User: The target is [ribosomal protein bS18]-alanine N-acetyltransferase from Enterococcus.

Target sequence: MSNNLDLNQLSQQLWQINAAAYGGSSPWTVTEFLTDLQQTHSHYLLEGNSTPIAFLGFHQVLDEIEITNIATLPDYKRQGLAEKLFNQLFEHADIEKIQQIFLEVRASNLAARCLYEKMHFQVIGERKNYYHSPEENALIMKWKAGNTYG

Starting nanobody, numbered sequentially: QVQLQESGGGLVQAGGSLRLSCAASEHSVSIAAMGWFRQAPGKEREFVAAINWYVDSTYYADSVKGRFTISRDNAKRTQYLQMSSLKPEDTAVYYCAAKNVVRTRLTEENARYWGQGTQVTVSS

The two are predicted to dock like this:
């Protein structure tokens, strides 16, 4: 309770990264980031020197993780930052004995899907009309602990 | 399998200075905060200083405020404790600690990773 940090600036920085990565319109608002940062089940992995330039946010409940946001500032793309964040997530998952990790991705986002497949996520389902502006299906992807071919 | 590597401890005269370093060399480790705890012979381990990686916040135990300064170099995954105006009371084993949770201050209870410790001895 009393050990919480003032997270207002970080919430704005995460929103800015998200907005830049998604063409000026972040899926989450600043307030949604701030609220989520304050939750005990929420975790954020960050990359950067003086300020964050990439992040991966997730919820952890029991032995499962749901990725909520992944974003990298456009000027820093193609430097392997997303892969570094996933490797950090997998180290966390190993320590915490996580059995499964889930994410959703726009069906048309081929670059993200290729990355997630490289990180050993597999498509397990589809939710019709999950995304809006534009309307689009989501693919549900899962990573499973234990039986990894590297 | 996170390993924190301290360096920079040693013997120094009262009034002198030392700089401690602590690096988290494993690149797959997420660091949200790092800091220092110390334990003098026969005493409980106590908080010294901490620095957050991505939230602009440093904090110090009252006994070291104004004398110690903590800093970080995220690219080297390293934090530094500059100790000045050292006193015999600062004699202790200094332990580097880190956590991967962004939301909270570093405490002994929430520290996830610990170094092996480095001895600092301040002679009269």
């Amino acid at each position: 309770m009393s050990n919480n940090l003032d997270l207002n600036q970080l919430s704005q920085q995460l929103w800015q990264i998200n907005a830049a990565a998604y063409g000026g319109s972040s899926p989450w608002t600043v307030t949604e980031f701030l609220t989520d940062l304050q939750q005990t089940h929420s975790h954020y992995l960050l990359e950067g020197n003086s300020t964050p330039i990439a992040f991966l946010g997730f919820h952890q409940v029991l032995d499962e993780i749901e990725i909520t946001n992944i974003a990298t500032l456009p000027d820093y793309k193609r430097q392997g930052l997303a892969e570094k964040l996933f490797n950090q997530l997998f180290e966390h998952a190993d320590i915490e004995k996580i059995q499964q990790i889930f994410l959703e991705v726009r069906a048309s986002n081929l670059a993200a899907r290729c990355l997630y497949e490289k990180m050993h996520f597999q498509v397990i389902g589809e939710r019709k009309n999950y995304y809006h502006s534009p309307e689009e299906n989501a693919l549900i992807m899962k990573w499973k602990a234990g039986n990894t071919y590297g | 399998q996170v390993q924190l590597q301290e360096s920079g401890g040693g013997l120094v005269q009262a009034g002198g200075s030392l700089r401690l370093s602590c690096a988290a060399s494993e690149h797959s480790v997420s660091i949200a905060a790092m800091g220092w705890f110390r334990q003098a012979p026969g005493k409980e381990r106590e908080f010294v200083a901490a620095i957050n990686w991505y939230v602009d916040s440093t904090y110090y135990a009252d006994s070291v405020k104004g004398r110690f300064t903590i800093s970080r170099d995220n690219a080297k995954r390293t934090q530094y404790l500059q100790m000045s105006s050292l006193k015999p009371e600062d004699t202790a084993v200094y332990y580097c600690a880190a956590k991967n949770v962004v939301r909270t201050r570093l405490t002994e209870e929430n520290a996830r990773y610990w170094g092996q410790g480095t001895q600092v001895t301040v002679s009269s």

Reply: All structures and binding outcomes here are predicted by computation rather than measured.

User: The first trial is N100H, in the binder's CDR3, where Asn100 hydrogen-bonds to the target's His92. Good or bad for predicted binding?

Reply: Bad, by a wide margin. His100 only grazes the target's His43, Tyr44 and His92, though binder Asn52 gains contact with target Leu5. The lost hydrogen bond may contribute in this setting. The starting design remains the template, the best so far on which mutations are made.

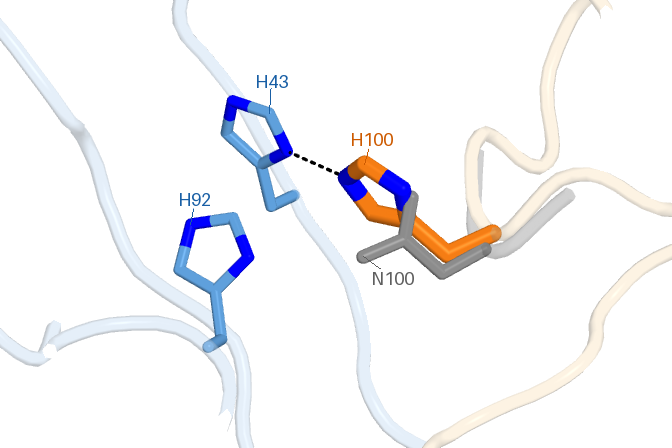
N100H near target His43 and His92, with the old side chain gray, the new one orange and target residues blue. Dashes in these pictures mark polar contacts in a single prediction; the discussion ignores those that don't recur across predictions.

User: In CDR1, Ser30 rests against target Gln88. Is S30L a predicted improvement over the template?

Reply: No, it's a big step backward. The binder gets no reliable placement, perhaps because leucine is too bulky for this spot.

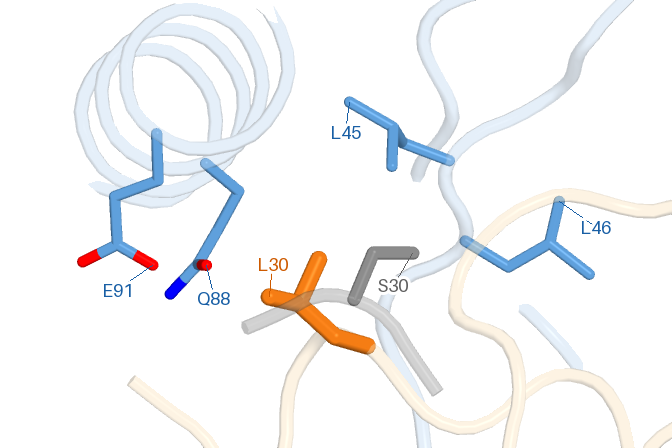
S30L with target Leu45, Leu46, Gln88 and Glu91.

User: S30Y changes the same serine beside Gln88. Is this variant predicted to be a stronger binder?

Reply: No, much weaker. Tyr30 lies against target Leu45 and Leu46 instead. Both larger replacements fare badly, suggesting that the position suits a small side chain.

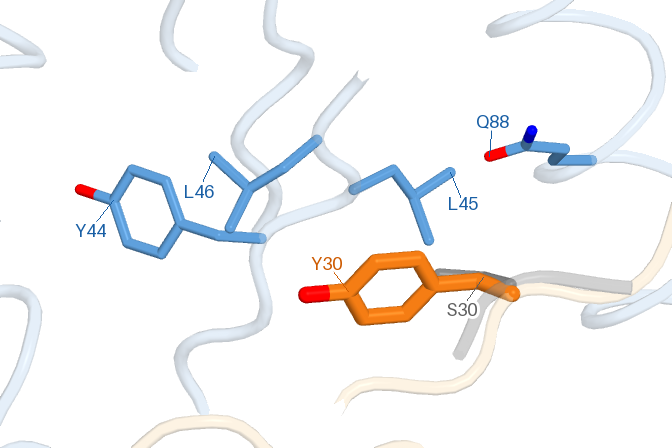
S30Y with target Tyr44, Leu45, Leu46 and Gln88.

User: Ser28, also in CDR1, brushes target Asn87, Gln88 and Glu91. Up, down or flat: predicted binding after S28A?

Reply: Down. Ala28 makes no lasting contact with the target. Serine's hydroxyl may suit that polar stretch of helix better than a bare methyl group does.

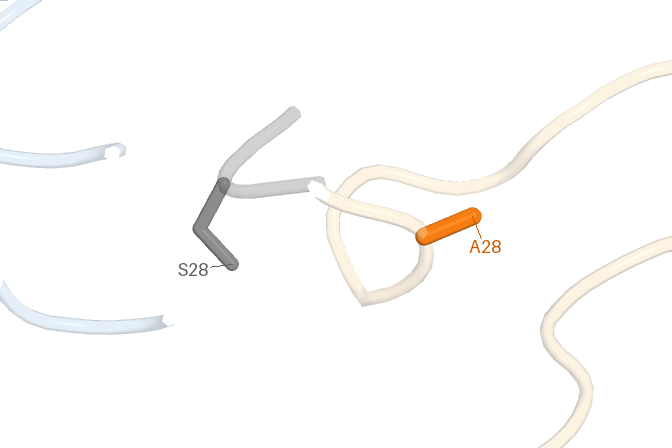
S28A, with the old binder overlaid on the new pose and no target residue close enough to draw.

User: Ile51 in CDR2 has no consistent target contact. Would I51V change predicted binding?

Reply: Yes, the variant is predicted to bind more strongly, and it becomes the template. Val51 makes no consistent contact either, so the contacts don't explain the gain. A smaller side chain might subtly change how CDR2 sits.

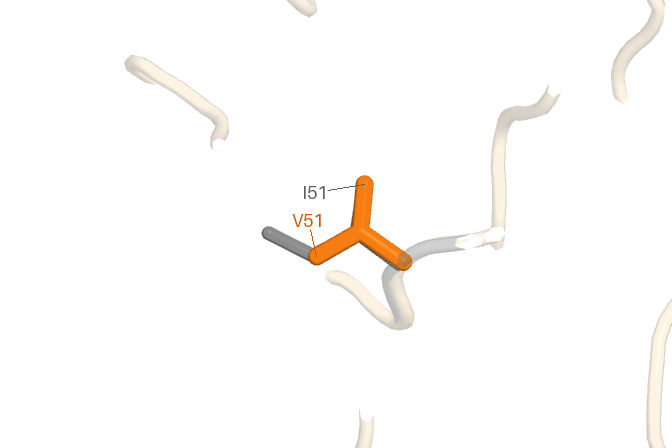
I51V, with no target residue close enough to draw.

User: Ser57 in CDR2 lightly touches target Leu5. True or false: S57D weakens predicted binding.

Reply: True, and greatly. Asp57 presses against Leu5, and binder Val102 reaches target Leu46. However, binder His27 loses its backbone hydrogen bond to Gln88, Ser30 leaves Gln88, and Tyr54 leaves target Glu47. Placing a charge against a hydrophobic leucine is plausibly costly.

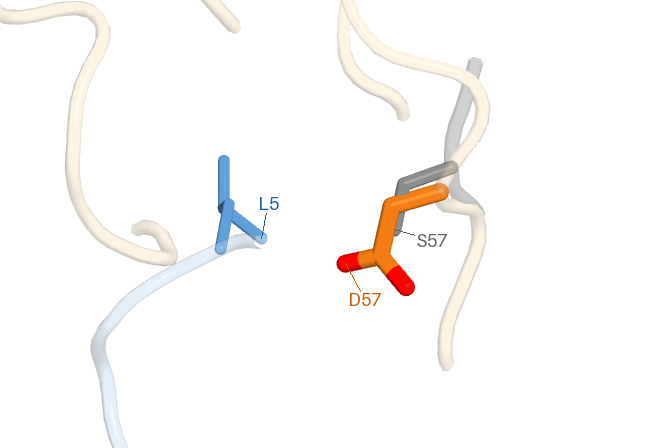
S57D beside target Leu5.

User: Next come S28D, V55I and R103S together. Ser28 skims target Asn87, Gln88 and Glu91, and Val55 in CDR2 contacts Leu5. Arg103 in CDR3 forms a backbone-to-backbone hydrogen bond with Leu5 and lies against target Leu7, Gln38 and Thr40. Good or bad for predicted binding?

Reply: Very bad, and the pose shifts. Asp28 forms a salt bridge with target Lys84, Ile55 meets Asp6, Leu7 and Leu10, and Ser103 only grazes Ser42 and His43. Binder Ser30 trades packing for hydrogen bonds, while the His27 and Tyr54 contacts with target Gln88 and Glu47 vanish. Losing arginine's reach may matter, but no single mutation can be blamed.

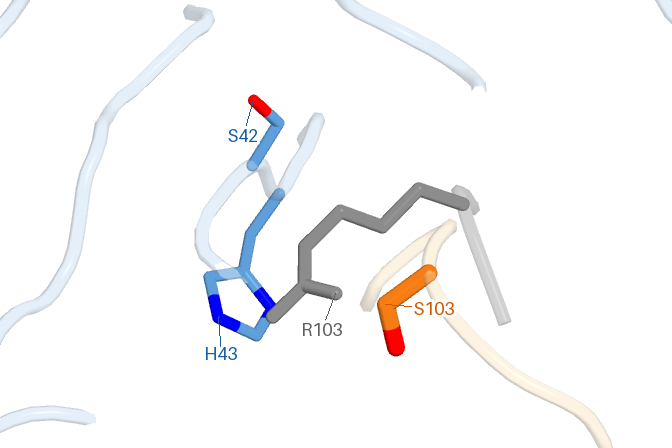
R103S near target Ser42 and His43, with the old binder overlaid on the new pose.

User: Now S28T, Y54T and R105T. Ser28 has those same light contacts. Tyr54 in CDR2 covers target Leu46, Glu47, Gly48 and Pro52 and hydrogen-bonds to the Gly48 backbone. Arg105 in CDR3 contacts target Asn3 and Leu5, with a backbone-to-backbone hydrogen bond to Asn3. Is the combination a predicted improvement?

Reply: No, it's a major setback, with no dependable pose. Two large interface side chains shrink at once, which probably removes too much packing, though their effects can't be separated.

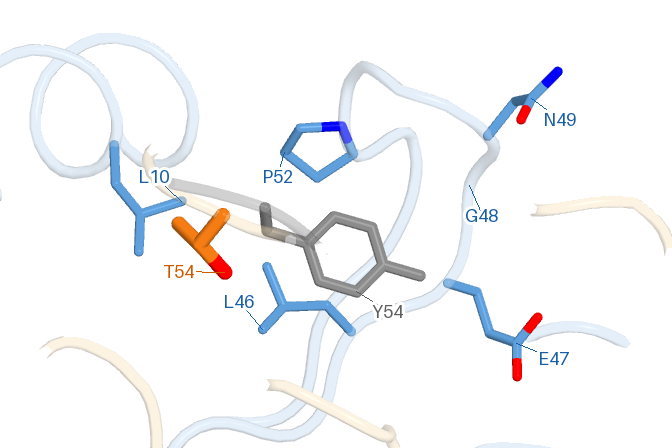
Y54T overlaid on the earlier design's pose, near target Leu46, Glu47, Gly48 and Pro52.

User: Y54I alone replaces the tyrosine covering that patch around Gly48. Is it predicted to bind more strongly than the template?

Reply: No, far more weakly, and its placement is uncertain. Isoleucine is hydrophobic, but its branched shape probably can't match a flat ring lying over the strand and proline.

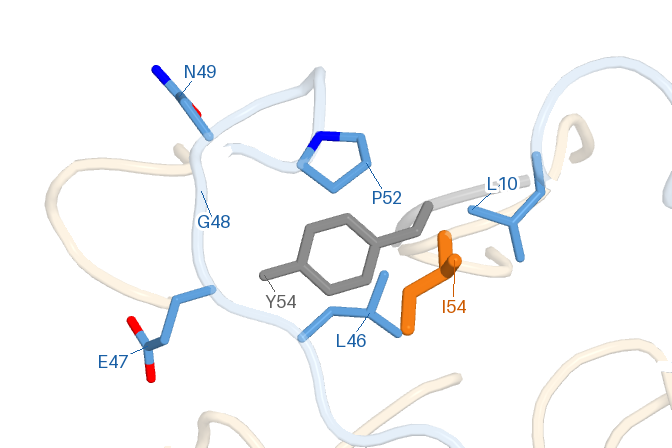
Y54I overlaid on the earlier design's pose, near target Leu46, Glu47, Gly48 and Pro52.

User: Take N52V, N100H and R103E. Asn52 in CDR2 brushes target Leu5, Asn100 bonds to His92, and Arg103 holds Leu5, Leu7, Gln38 and Thr40. Is predicted binding up, down or flat?

Reply: Sharply down. Val52 rests on Leu5, and His100 skims target Tyr44, Leu45 and His92. Glu103 hydrogen-bonds to His43 and the Tyr44 backbone, and binder Val102 also bonds to that backbone. Binder His27 and Ser30 lose Gln88, and Tyr54 loses Glu47. The new bonds apparently don't make up for the old contacts, though the mutations are confounded.

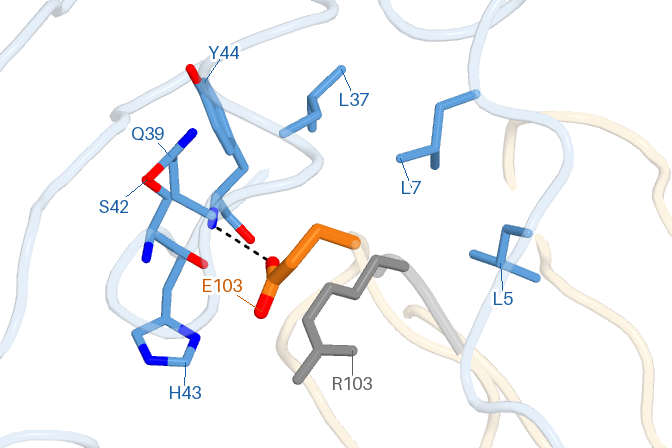
R103E with target Leu5, Leu7, Ser42, His43 and Tyr44.

User: R103T alone changes the arginine spanning target Leu5, Leu7, Gln38 and Thr40. Would the predicted binding differ from the template's?

Reply: Yes, it would be much weaker. The pose moves: binder Thr103 and Val101 settle on target His43, and Val102 bonds to the Tyr44 backbone. Binder Val55 loses Leu5, Tyr54 loses Glu47, and His27 loses Gln88. This single change suggests that arginine's long side chain helps hold the whole binder in position.

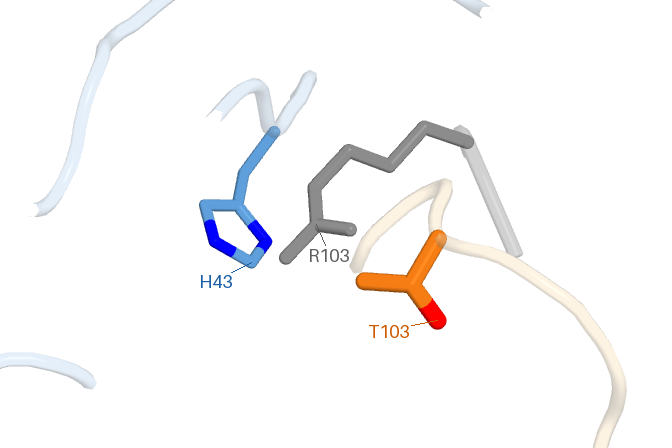
R103T near target His43, with the old binder overlaid on the new pose.

User: Back to Tyr54, on target Leu46, Glu47, Gly48 and Pro52. True or false: Y54H is predicted to be a weaker binder.

Reply: True, much weaker, with no trustworthy pose. Histidine is aromatic, but its ring is probably too small or too polar for this patch.

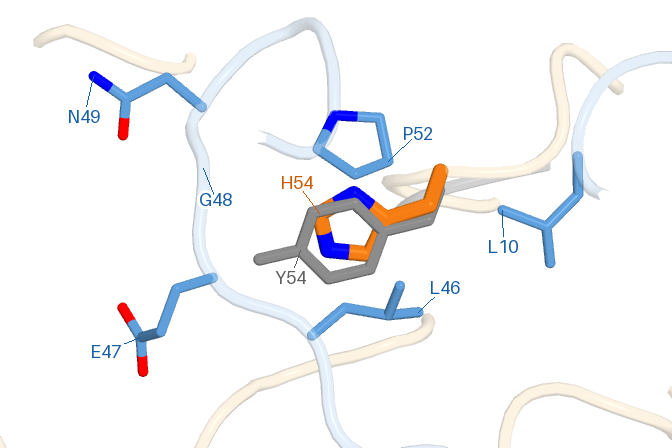
Y54H with target Leu46, Glu47, Gly48 and Pro52.

User: This trial combines N52L, S57R and R103K. Asn52 and Ser57 each graze target Leu5, while Arg103 bonds to its backbone and contacts Leu7, Gln38 and Thr40. Good or bad in the prediction?

Reply: Severely bad, and no convincing complex emerges. Keeping a positive charge at 103 isn't enough in this combination, but the two larger residues near Leu5 could also be responsible.

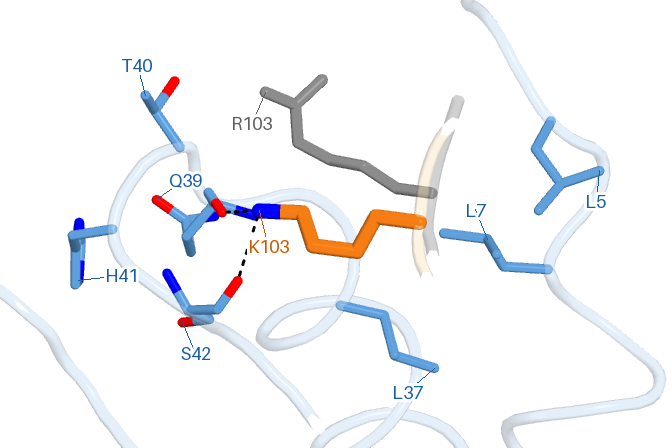
R103K with target Leu5, Leu7, Leu37, Gln39 and Thr40.

User: Y54W replaces the tyrosine that covers target Leu46, Glu47, Gly48 and Pro52 and bonds to the Gly48 backbone. Is that a predicted improvement?

Reply: Yes, an improvement, and the template now carries I51V and Y54W. Trp54 covers the same four residues without the hydrogen bond. Given the isoleucine and histidine results, a broad aromatic surface seems to matter more here than that bond.

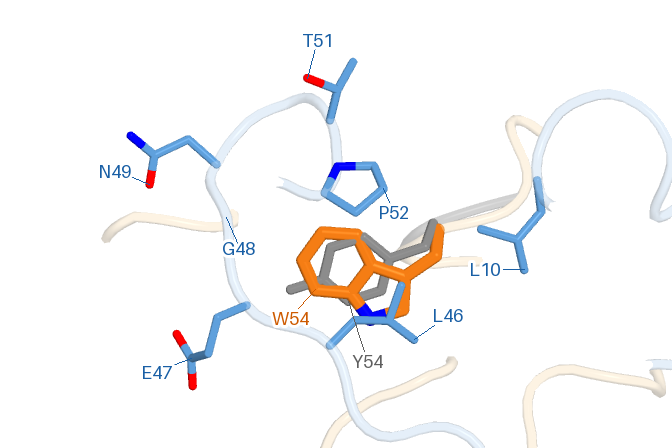
Y54W with target Leu46, Glu47, Gly48 and Pro52.

User: Next are S28T, N100H and T104S. In this template, Ser28 contacts target Glu91, Asn100 bonds to His92, and Thr104 in CDR3 skims Asn3, Asn4 and Leu5. Is the variant predicted to be stronger?

Reply: No, weaker. Thr28 only brushes Gln88 and Glu91, His100 hydrogen-bonds to target His43, and Ser104 rests on Asn3. Binder Gln3 and Ser30 lose hydrogen bonds to Glu91 and Gln88, respectively. A looser hold on that helix may explain the decline, though no mutation is isolated.

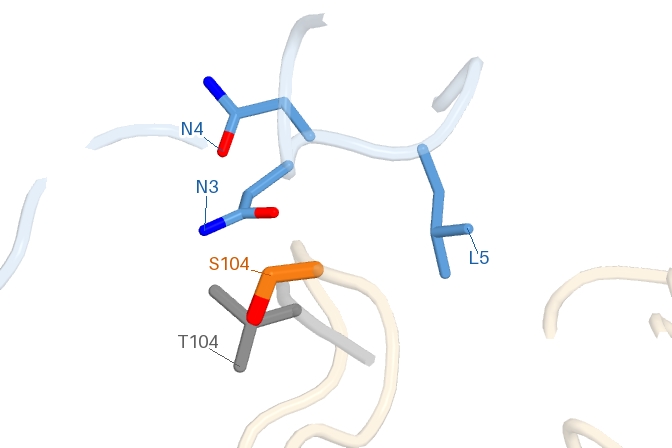
T104S with target Asn3, Asn4 and Leu5.

User: Consider V29I, R103S and R105T. Val29 in CDR1 has no lasting target contact. Arg103 keeps its usual partners and now also bonds to target Asn4, while Arg105 contacts Asn3 and bonds to its backbone. Up, down or flat for predicted binding?

Reply: Far down. Ile29 grazes target Gln88 and Glu91, Ser103 sits on His43, and Thr105 merely skims Ser2, Asn3 and Asn4. Binder Val101 and Val102 engage the strand from His43 to Leu45, while Gln3, Trp54 and framework Asn74 lose target Glu91, Glu47 and Asn49, respectively. The resemblance to R103T makes Arg103's loss a likely contributor.

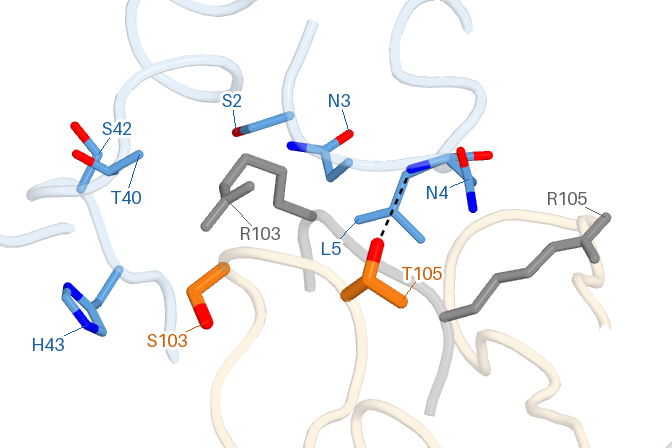
R103S and R105T with target Ser2, Asn3, Asn4, Leu5 and His43.

User: N100H is now tried alone on the current template, where Asn100 still bonds to target His92. Would predicted binding be any different?

Reply: No, essentially the same, so the template stays. His100 leans on His92, and binder Ser30 loses its hydrogen bond to Gln88. This mutation was very costly in the starting design, so its effect seems to depend on the background, which now includes Val51 and Trp54.

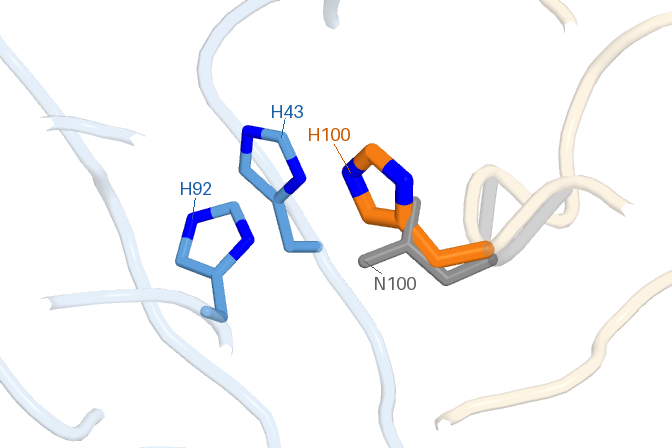
N100H with target His43 and His92.

User: K99S, N100H and T104S all fall in CDR3. Lys99 has no consistent target contact, Asn100 bonds to His92, and Thr104 brushes Asn3, Asn4 and Leu5. True or false: together they weaken predicted binding.

Reply: False, predicted binding strengthens, and all three are kept. Ser99 has no steady contact, His100 grazes target His43 and His92, and Ser104 grazes Asn3 and Leu5. The gains appear elsewhere: binder Ser28 meets Asn87, Arg112 hydrogen-bonds to His92, and Tyr113 to Glu91. CDR3 may sit better against that helix. K99S is a candidate cause, but it is never tested alone.

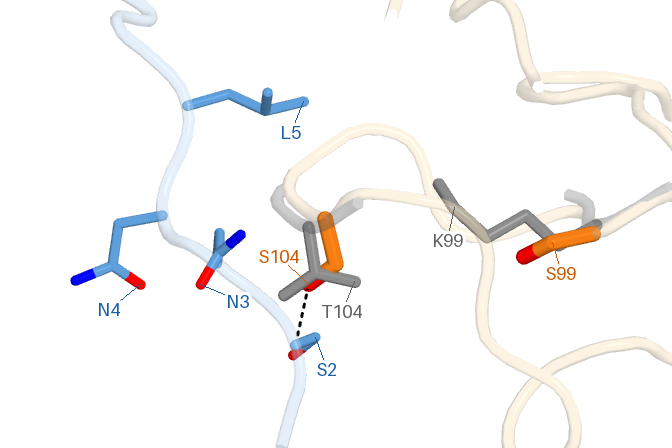
T104S and K99S, with target Ser2, Asn3, Asn4 and Leu5.

User: Which design is best overall?

Reply: The one carrying I51V, Y54W, K99S, N100H and T104S. It is predicted to bind far better than the start, with a confidently modelled interface.

Final sequence: QVQLQESGGGLVQAGGSLRLSCAASEHSVSIAAMGWFRQAPGKEREFVAAVNWWVDSTYYADSVKGRFTISRDNAKRTQYLQMSSLKPEDTAVYYCAASHVVRSRLTEENARYWGQGTQVTVSS

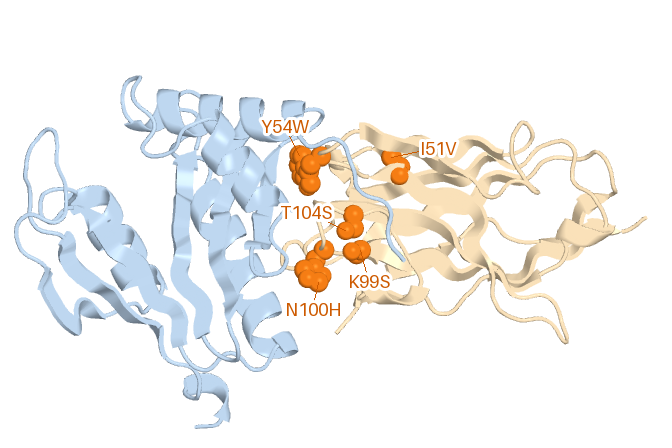
The whole final complex, with the target pale blue, the binder pale orange and side chains that differ from the start as orange spheres.

User: What does this target want from a binder?

Reply: The predictions favor a large aromatic at binder position 54, with tryptophan the best tried, over target Leu46, Glu47, Gly48 and Pro52. They also favor arginine at 103, reaching Leu7, Gln38 and Thr40. Small, polar serines at 28 and 30 suit the helix around Asn87 and Gln88.

Binder Asn52, Val55 and Arg105 gather around target Leu5, and Asn74 bonds to the Asn49 backbone. Arg112 and Tyr113 hold Glu91, His92 and Ile95, with Arg112 also forming a salt bridge to Glu96. The trials don't test these positions individually.

Away from direct contact, the predictions prefer valine at 51, and favor Ser99, His100 and Ser104 as a set. They disfavor bulk at 30, smaller side chains at 54, aspartate at 57 beside Leu5, and giving up Arg103, even when new contacts form in its place.